Scientist: The target is the C-terminal domain-containing protein of a bacterial SoFic-like adenylyltransferase, possibly just one domain of it, and the binder is a nanobody.

Target sequence: MLDGIIDTVQNTISLITQMKSTMAEVKHGVREKLPKIYSQDLLNHLFNGNHPYTKIEFIVEELGVSRITATKYLEQLVEHGFLTKQKIGRANYYINDPLYELLIAHS

Starting nanobody: EVQLVESGGGLVQPGGSLRLSCAASGFEFSYHYMYWVRQAPGKGLEWVSEILPYTSLTKYPQSVRGRFTISRDNAKNTLYLQMNSLRPEDTAVYYCAKLEPGYRYPGGYFDGLVRGQGTLVTVSS

Backbone model:
């Protein structure tokens, strides 16, 4: 039991460390390539959830922007290779692939 | 016009190494998920490696993991594949490839994949 708890804590610390490094790399890229849409709130939204995807509705609610603005943000991030767009059922999901890969690797 | 030009293929003994290069032009290389895919004689395309833009994240199928390393140099618009511990089953034409920005190769579909002419790798005694 104790060894299993220690392993779980070490795995969690490793995940958090890798998430911080990955966020720093993405933050640098978005600041460089898309300075007009870059904000701390946008980056926090993309990395602060326990899920590696977002939708237009989530951006509208969390950032307080119009639906048109939220769409523009997400499509620009897609066009510049920061997100991938995937249709699941009838809905479009915007995938933060580096975060997705980290979560899969530690699951 | 999009161009992907592979080089570095050749004949190598089992256990040997090769480094493939891909010169890319005609698109914003740094925005793209880049791929190596291969086609063995008489077989379909097989995904070999993926590298994400902006991060150091790479992906490999089990068949090559630990032996192959994908890398990129965005300043030179060049993609690389280092192949170590080569096996006869690695014999194939290797292609450098891309998709449109914002698309990724989950689920094994090759429609919409833009690739070069390929470079032949033969692994034989």
């Amino acid at each position: 039991m104790l060894d299993g708890i220690i392993d779980t804590v070490q795995n969690t610390i490793s995940l958090i460390t890798q998430m911080k490094s990955t966020m720093a790399e993405v933050k640098h890229g978005v600041r460089e390539k898309l300075p007009k849409i870059y904000s701390q709130d946008l980056l926090n939204h993309l990395f602060n959830g326990n899920h590696p995807y977002t939708k237009i509705e989530f951006i509208v609610e969390e950032l307080g922007v119009s639906r048109i603005t939220a769409t523009k943000y997400l499509e620009q991030l897609v066009e510049h290779g920061f997100l991938t767009k995937q249709k699941i059922g009838r809905a479009n999901y915007y995938i933060n692939d580096p975060l997705y890969e980290l979560l899969i690797a530690h699951s | 016009e999009v161009q992907l030009v592979e080089s570095g293929g050749g004949l190598v003994q089992p256990g040997g190494s090769l480094r493939l290069s891909c010169a890319a032009s005609g698109f914003e290389f740094s925005y793209h998920y880049m791929y190596w895919v291969r086609q063995a004689p008489g077989k379909g395309l097989e995904w070999v490696s993926e590298i994400l833009p902006y991060t150091s994240l790479t992906k490999y199928p089990q068949s090559v993991r630990g032996r192959f390393t994908i890398s990129r140099d965005n300043a030179k618009n060049t993609l690389y594949l280092q192949m170590n511990s080569l096996r006869p089953e690695d014999t194939a034409v290797y292609y450098c490839a891309k998709l449109e920005p914002g698309y990724r190769y989950p689920g094994g579909y090759f429609d919409g994949l833009v690739r070069g002419q390929g470079t032949l790798v033969t692994v034989s005694s």

Where is the site?

Colleague: It spans the target's helical residues around E25, K33, E79 and D97 to L102, a loop at G81 to L83, and a strand at T84 to Q86. Numbering is sequential along each chain, with no antibody scheme. All structures and outcomes here are computed predictions, untested by experiment.

Scientist: Each mutant is compared with the working design, the best so far. What do the nanobody substitutions S30D in CDR1 and T55A in CDR2 do?

Colleague: Predicted binding is greatly reduced. Originally, S30 grazes the target's K33, and T55 rests against its E25 and P98. The mutant has no reliable placement. Alanine may be too small for that patch, but the two effects cannot be separated.

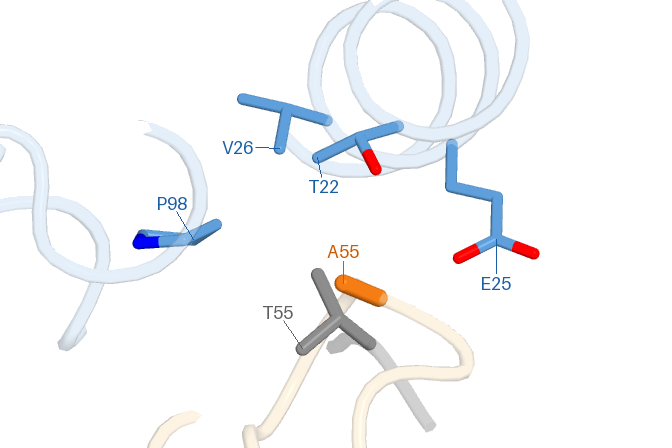
T55A near target T22, E25, V26 and P98, with the old side chain gray, the new one orange and target residues blue. These views use one predicted model apiece and draw its polar contacts as dashes; some don't hold up in repeat predictions, and the text doesn't count them.

Scientist: What about Y54F in CDR2, with P101A and D111Y in CDR3?

Colleague: That mutant is predicted to bind far more weakly, and its position is uncertain. Y54 lies against target K33, G81 and F82 and hydrogen-bonds to the H80 backbone, a bond that phenylalanine, lacking the hydroxyl, might lose. The binder's P101 touches target E79, while D111 has no lasting contact. Any of the three could contribute.

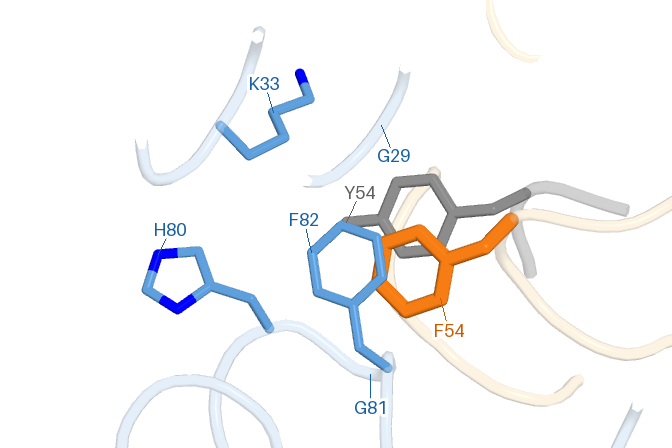
Y54F, overlaid on the earlier pose, with target G29, K33, H80, G81 and F82.

Scientist: And L52M alone, in CDR2?

Colleague: It is computed to be favorable and enters the working design. Methionine keeps leucine's contacts with target D97 and P98 and adds E101, probably because its longer, flexible chain reaches farther. The gain comes despite Y54 losing touch with target K33.

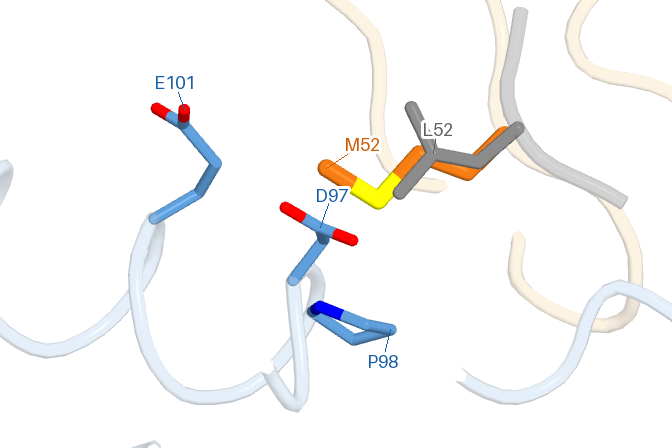
L52M with target D97, P98 and E101.

Scientist: How about P53S in CDR2 with G102T in CDR3?

Colleague: The pair is computed to be strongly unfavorable, leaving no dependable pose. In the working design, P53 meets target G81, and G102 makes a backbone-to-backbone hydrogen bond with target K85. Proline restricts a loop, while glycine permits unusual turns and close approach, so either replacement could distort the fit.

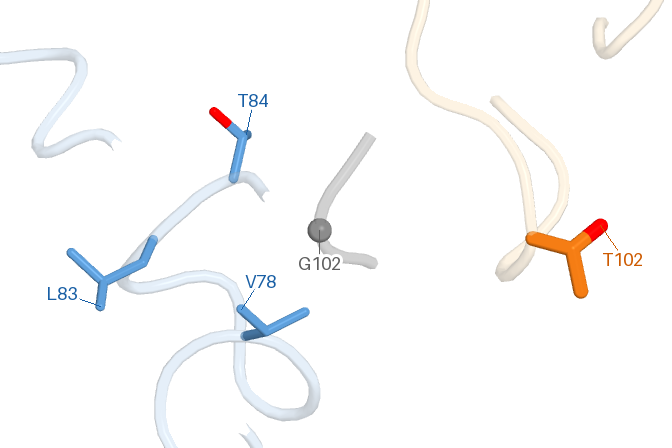
G102T, overlaid on the earlier pose, with target V78, L83 and T84.

Scientist: What happens with T55V plus Y103E in CDR3?

Colleague: Predicted binding is improved, and both are carried forward. T55 by now touches only target P98, whereas valine, similarly shaped but nonpolar, also reaches E25. The binder's neighboring S56 gains backbone and side-chain hydrogen bonds to E25. Y54 regains target K33, though Y33 loses target T84. Position 103 only brushes T84 either way, which suggests valine matters more, without isolating it.

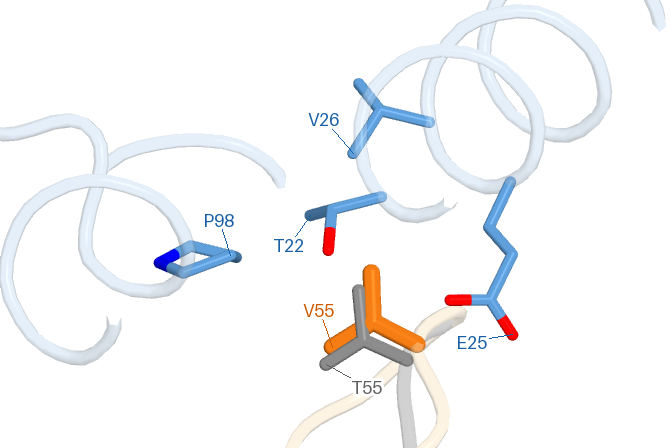
T55V with target T22, E25, V26 and P98.

Scientist: And S56Y together with E103A?

Colleague: This mutant is predicted to bind much more weakly. Tyrosine loses serine's hydrogen bonds to target E25 and finds no steady partner, perhaps because it is too bulky. A103 gives up a marginal contact with target T84. The binder's V55 also shifts from target E25 to T22, and its R104 loses packing against target E101.

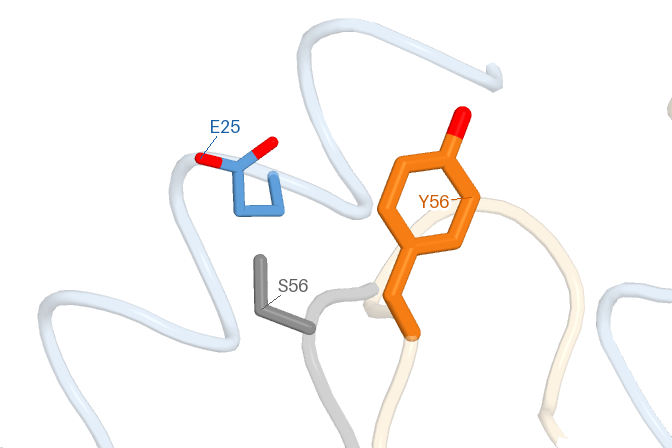
S56Y with target E25.

Scientist: What of V55G, with P101G and L113G in CDR3?

Colleague: Predicted binding falls sharply, and no trustworthy complex emerges. Glycine removes the side chains with which V55 meets target E25 and P98, and P101 meets target E79. L113 has no regular contact. Lost packing and floppier loops are both plausible causes.

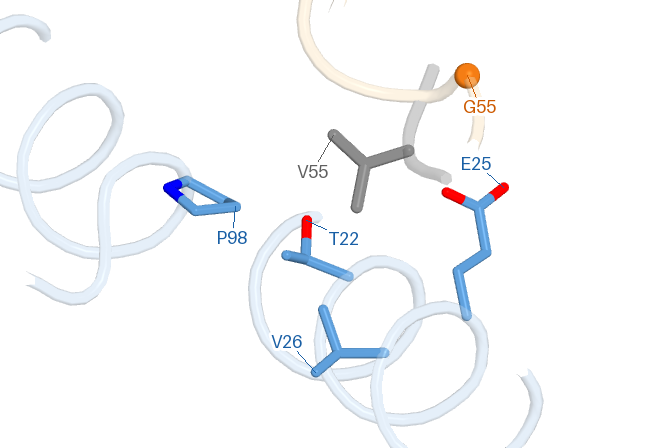
V55G with target T22, E25, V26 and P98.

Scientist: Suppose V55A comes with G107D and D111Y in CDR3?

Colleague: That is computed to be highly unfavorable, with the nanobody's placement unresolved. Only V55 has steady target contacts beforehand, so trimming it away from E25 and P98 is a possible cause, although the other substitutions could reshape CDR3.

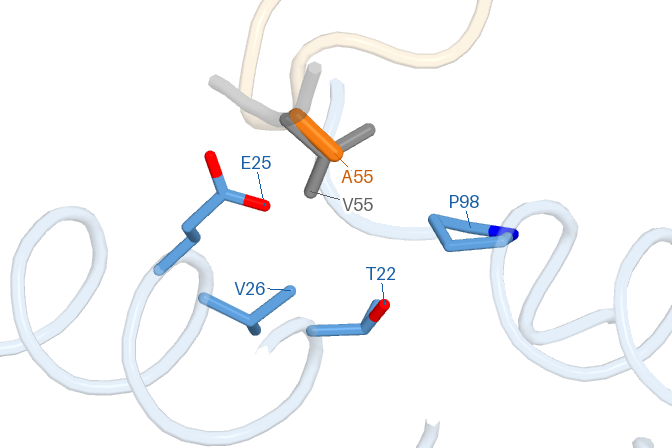
V55A, overlaid on the earlier pose, with target T22, E25, V26 and P98.

Scientist: How does M52A fare alongside L99D in CDR3?

Colleague: Much weaker binding is predicted. Alanine loses methionine's contacts with target D97, P98 and E101. The binder's Y33 also loses its hydrogen bond to D97, while Y31 and Y54 part from target K33 and G81, respectively. Position 99 has no stable contact in either form, but a charge there might disturb the loop's base.

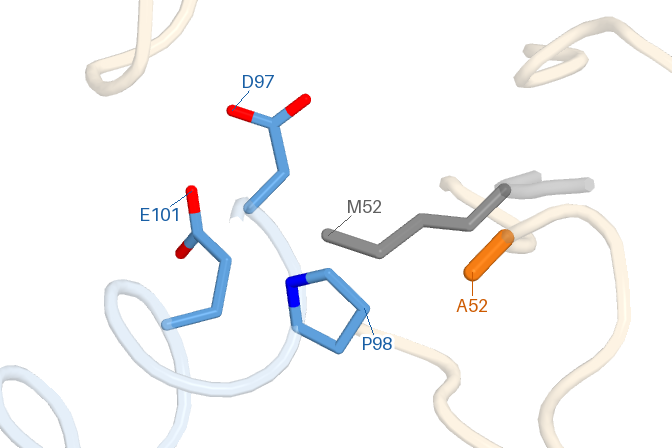
M52A with target D97, P98 and E101.

Scientist: And E100P, in CDR3?

Colleague: Predicted binding is essentially unchanged, so the working design keeps E100. Neither residue engages the target steadily, and the loop appears to tolerate proline.

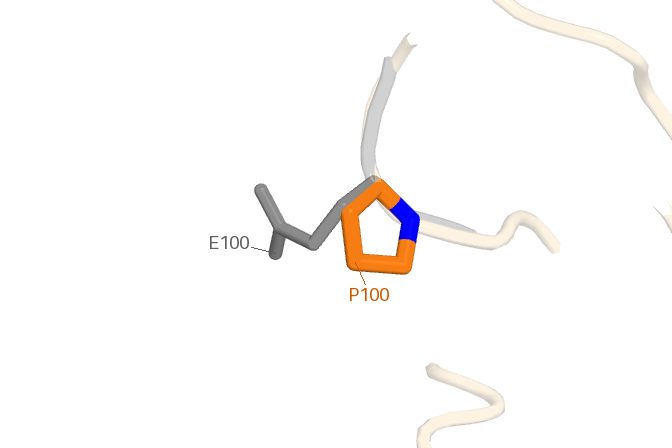
E100P, with no target residue close enough to draw.

Scientist: What does R104N do in that loop?

Colleague: On its own, it greatly reduces predicted binding. Arginine lies against target D97 and E101 and forms salt bridges with both. With the shorter, neutral asparagine there is no convincing pose, suggesting that this acidic patch needs a long, positive side chain.

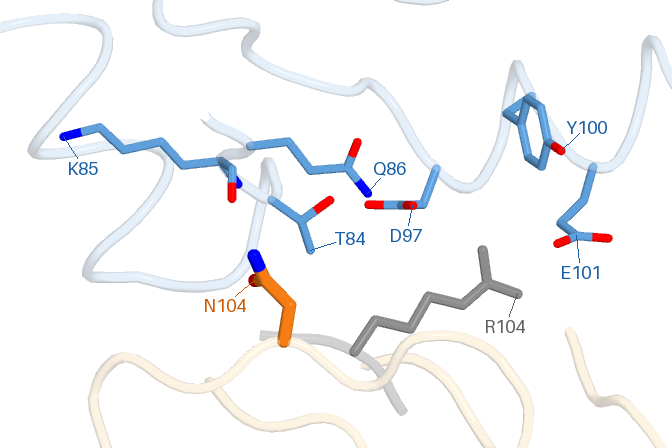
R104N, overlaid on the earlier pose, with target T84, K85, Q86, D97, Y100 and E101.

Scientist: And R104E combined with S30G and, in CDR2, K59S?

Colleague: The combination is computed to be very unfavorable and cannot be placed reliably. S30 only skims target K33, but K59 forms a salt bridge with target E101. Removing that charge while reversing the one at 104 probably turns attraction into repulsion, though each substitution's share is unknown.

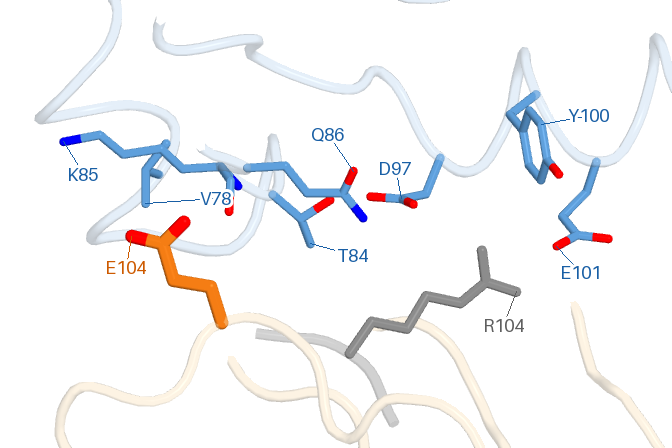
R104E, overlaid on the earlier pose, with target V78, T84, K85, Q86, D97, Y100 and E101.

Scientist: What about V55G with E103Y?

Colleague: Predicted binding is far weaker, with no settled arrangement. E103Y restores the original tyrosine at a position that hardly meets the target, so suspicion falls on losing valine's contacts with target E25 and P98.

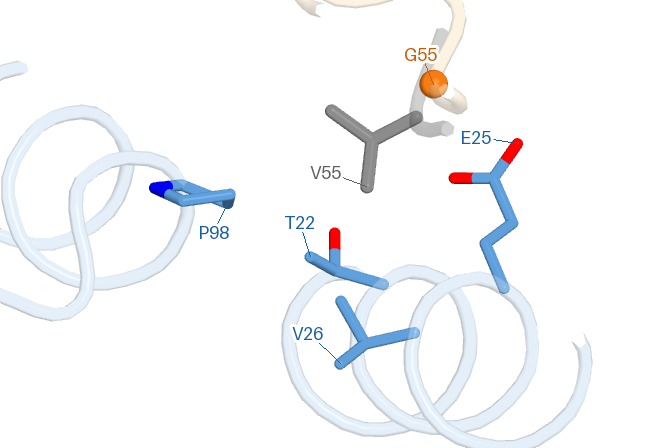
V55G, overlaid on the earlier pose, with target T22, E25, V26 and P98.

Scientist: How about S30E, with L99T and P106Y in CDR3?

Colleague: This mutant is predicted to bind more tightly and becomes the working design. Glutamate lies against target K33 and forms a salt bridge, where serine scarcely reaches. Y106 hydrogen-bonds to target T84 and D97, where proline has no steady contact. Position 99 still has no partner. Y33 recovers target T84, while Y54 loses K33. Both new polar interactions plausibly help, but neither is isolated.

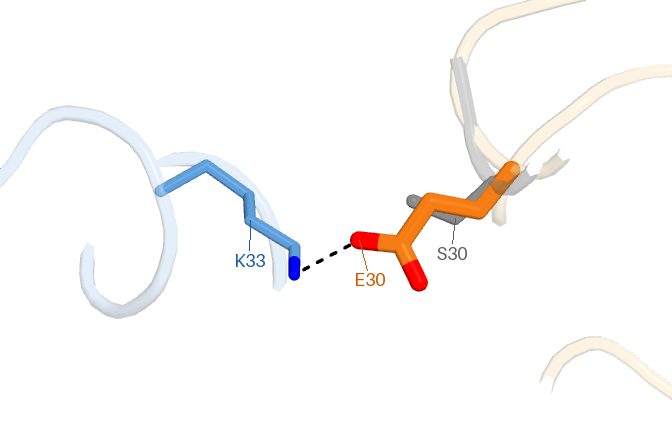
S30E with target K33.

Scientist: What follows from E30F, P101H and, in CDR2, L57I?

Colleague: Predicted binding is greatly reduced. F30 still touches target K33 but cannot form the salt bridge, and H101 loses proline's contact with target E79. I57 keeps target P98 and adds L102, while Y54 gains target G29 and Y106 settles against T84. However, Y33 loses packing with target T84 and D97, and P53 with G81. The new contacts apparently do not make up for the losses.

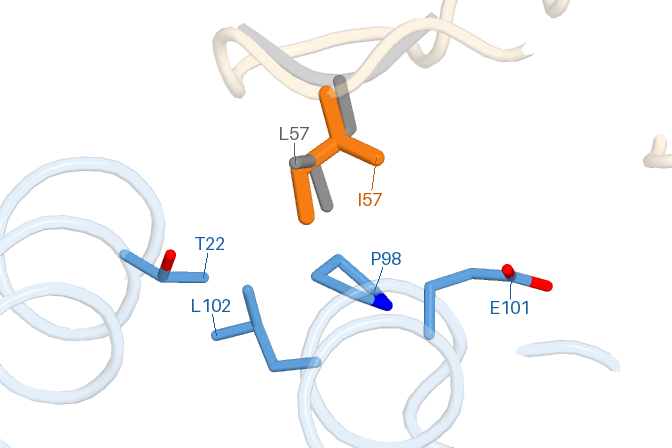
L57I with target T22, P98, E101 and L102.

Scientist: And E100P in the current working design?

Colleague: It is computed to be about neutral and is not kept. Position 100 still makes no lasting contact. The binder's P101 loses target E79, which suggests that this contact is dispensable here.

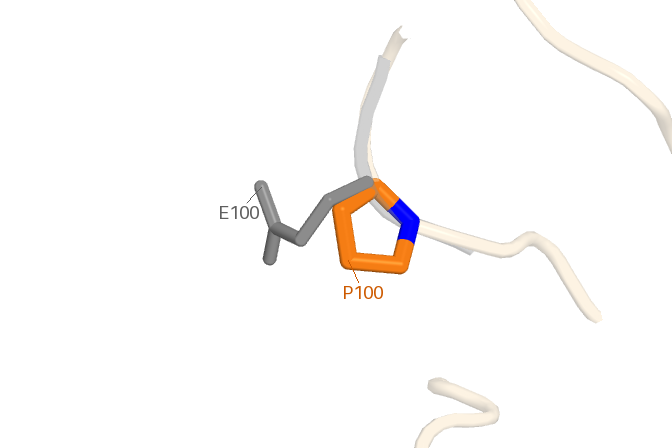
E100P, with no target residue near enough to show.

Scientist: What about Y54K?

Colleague: It is predicted to bind far more weakly. Lysine keeps the hydrogen bond to target H80's backbone and the contacts with G81 and F82, so local contacts don't explain the drop. Elsewhere, E30 loses packing against target K33, and S56 its hydrogen bonds to target E25. The aromatic ring may help hold the surrounding interface in position.

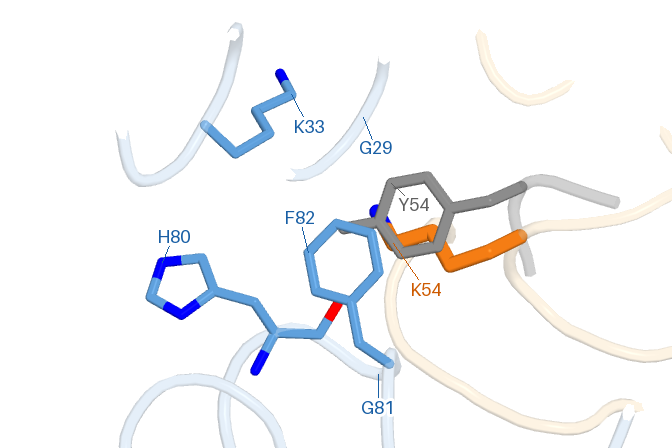
Y54K with target G29, K33, H80, G81 and F82.

Scientist: Which design is best overall?

Colleague: The one carrying S30E, L52M, T55V, L99T, Y103E and P106Y. It is predicted to bind far more tightly than the start, with a confidently modelled interface.

Final nanobody: EVQLVESGGGLVQPGGSLRLSCAASGFEFEYHYMYWVRQAPGKGLEWVSEIMPYVSLTKYPQSVRGRFTISRDNAKNTLYLQMNSLRPEDTAVYYCAKTEPGERYYGGYFDGLVRGQGTLVTVSS

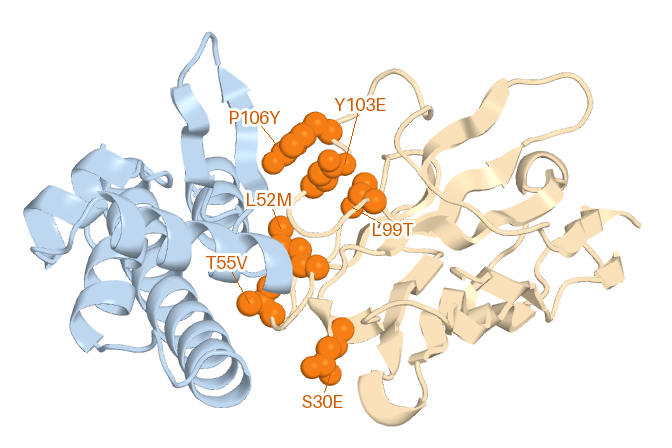
The whole final complex, with the target pale blue, the binder pale orange and side chains that differ from the start as orange spheres.

Scientist: So what does this target want from a binder?

Colleague: At the target's acidic D97 and E101, the predictions favor long, positive side chains, R104 most clearly and probably K59, with tyrosines at 33 and 106 hydrogen-bonding to D97. Around target P98, they favor nonpolar packing from M52, V55 and L57, beside a small, polar S56 for target E25. An aromatic Y54 and P53 suit the target's G81 loop, G102 its K85 backbone, and an acidic E30, with Y31, its K33.

They argue most directly against asparagine at binder position 104 and lysine at 54. Combined substitutions also warn against shrinking 52 or 55, enlarging 56 or 102, and placing a negative charge opposite the acidic patch.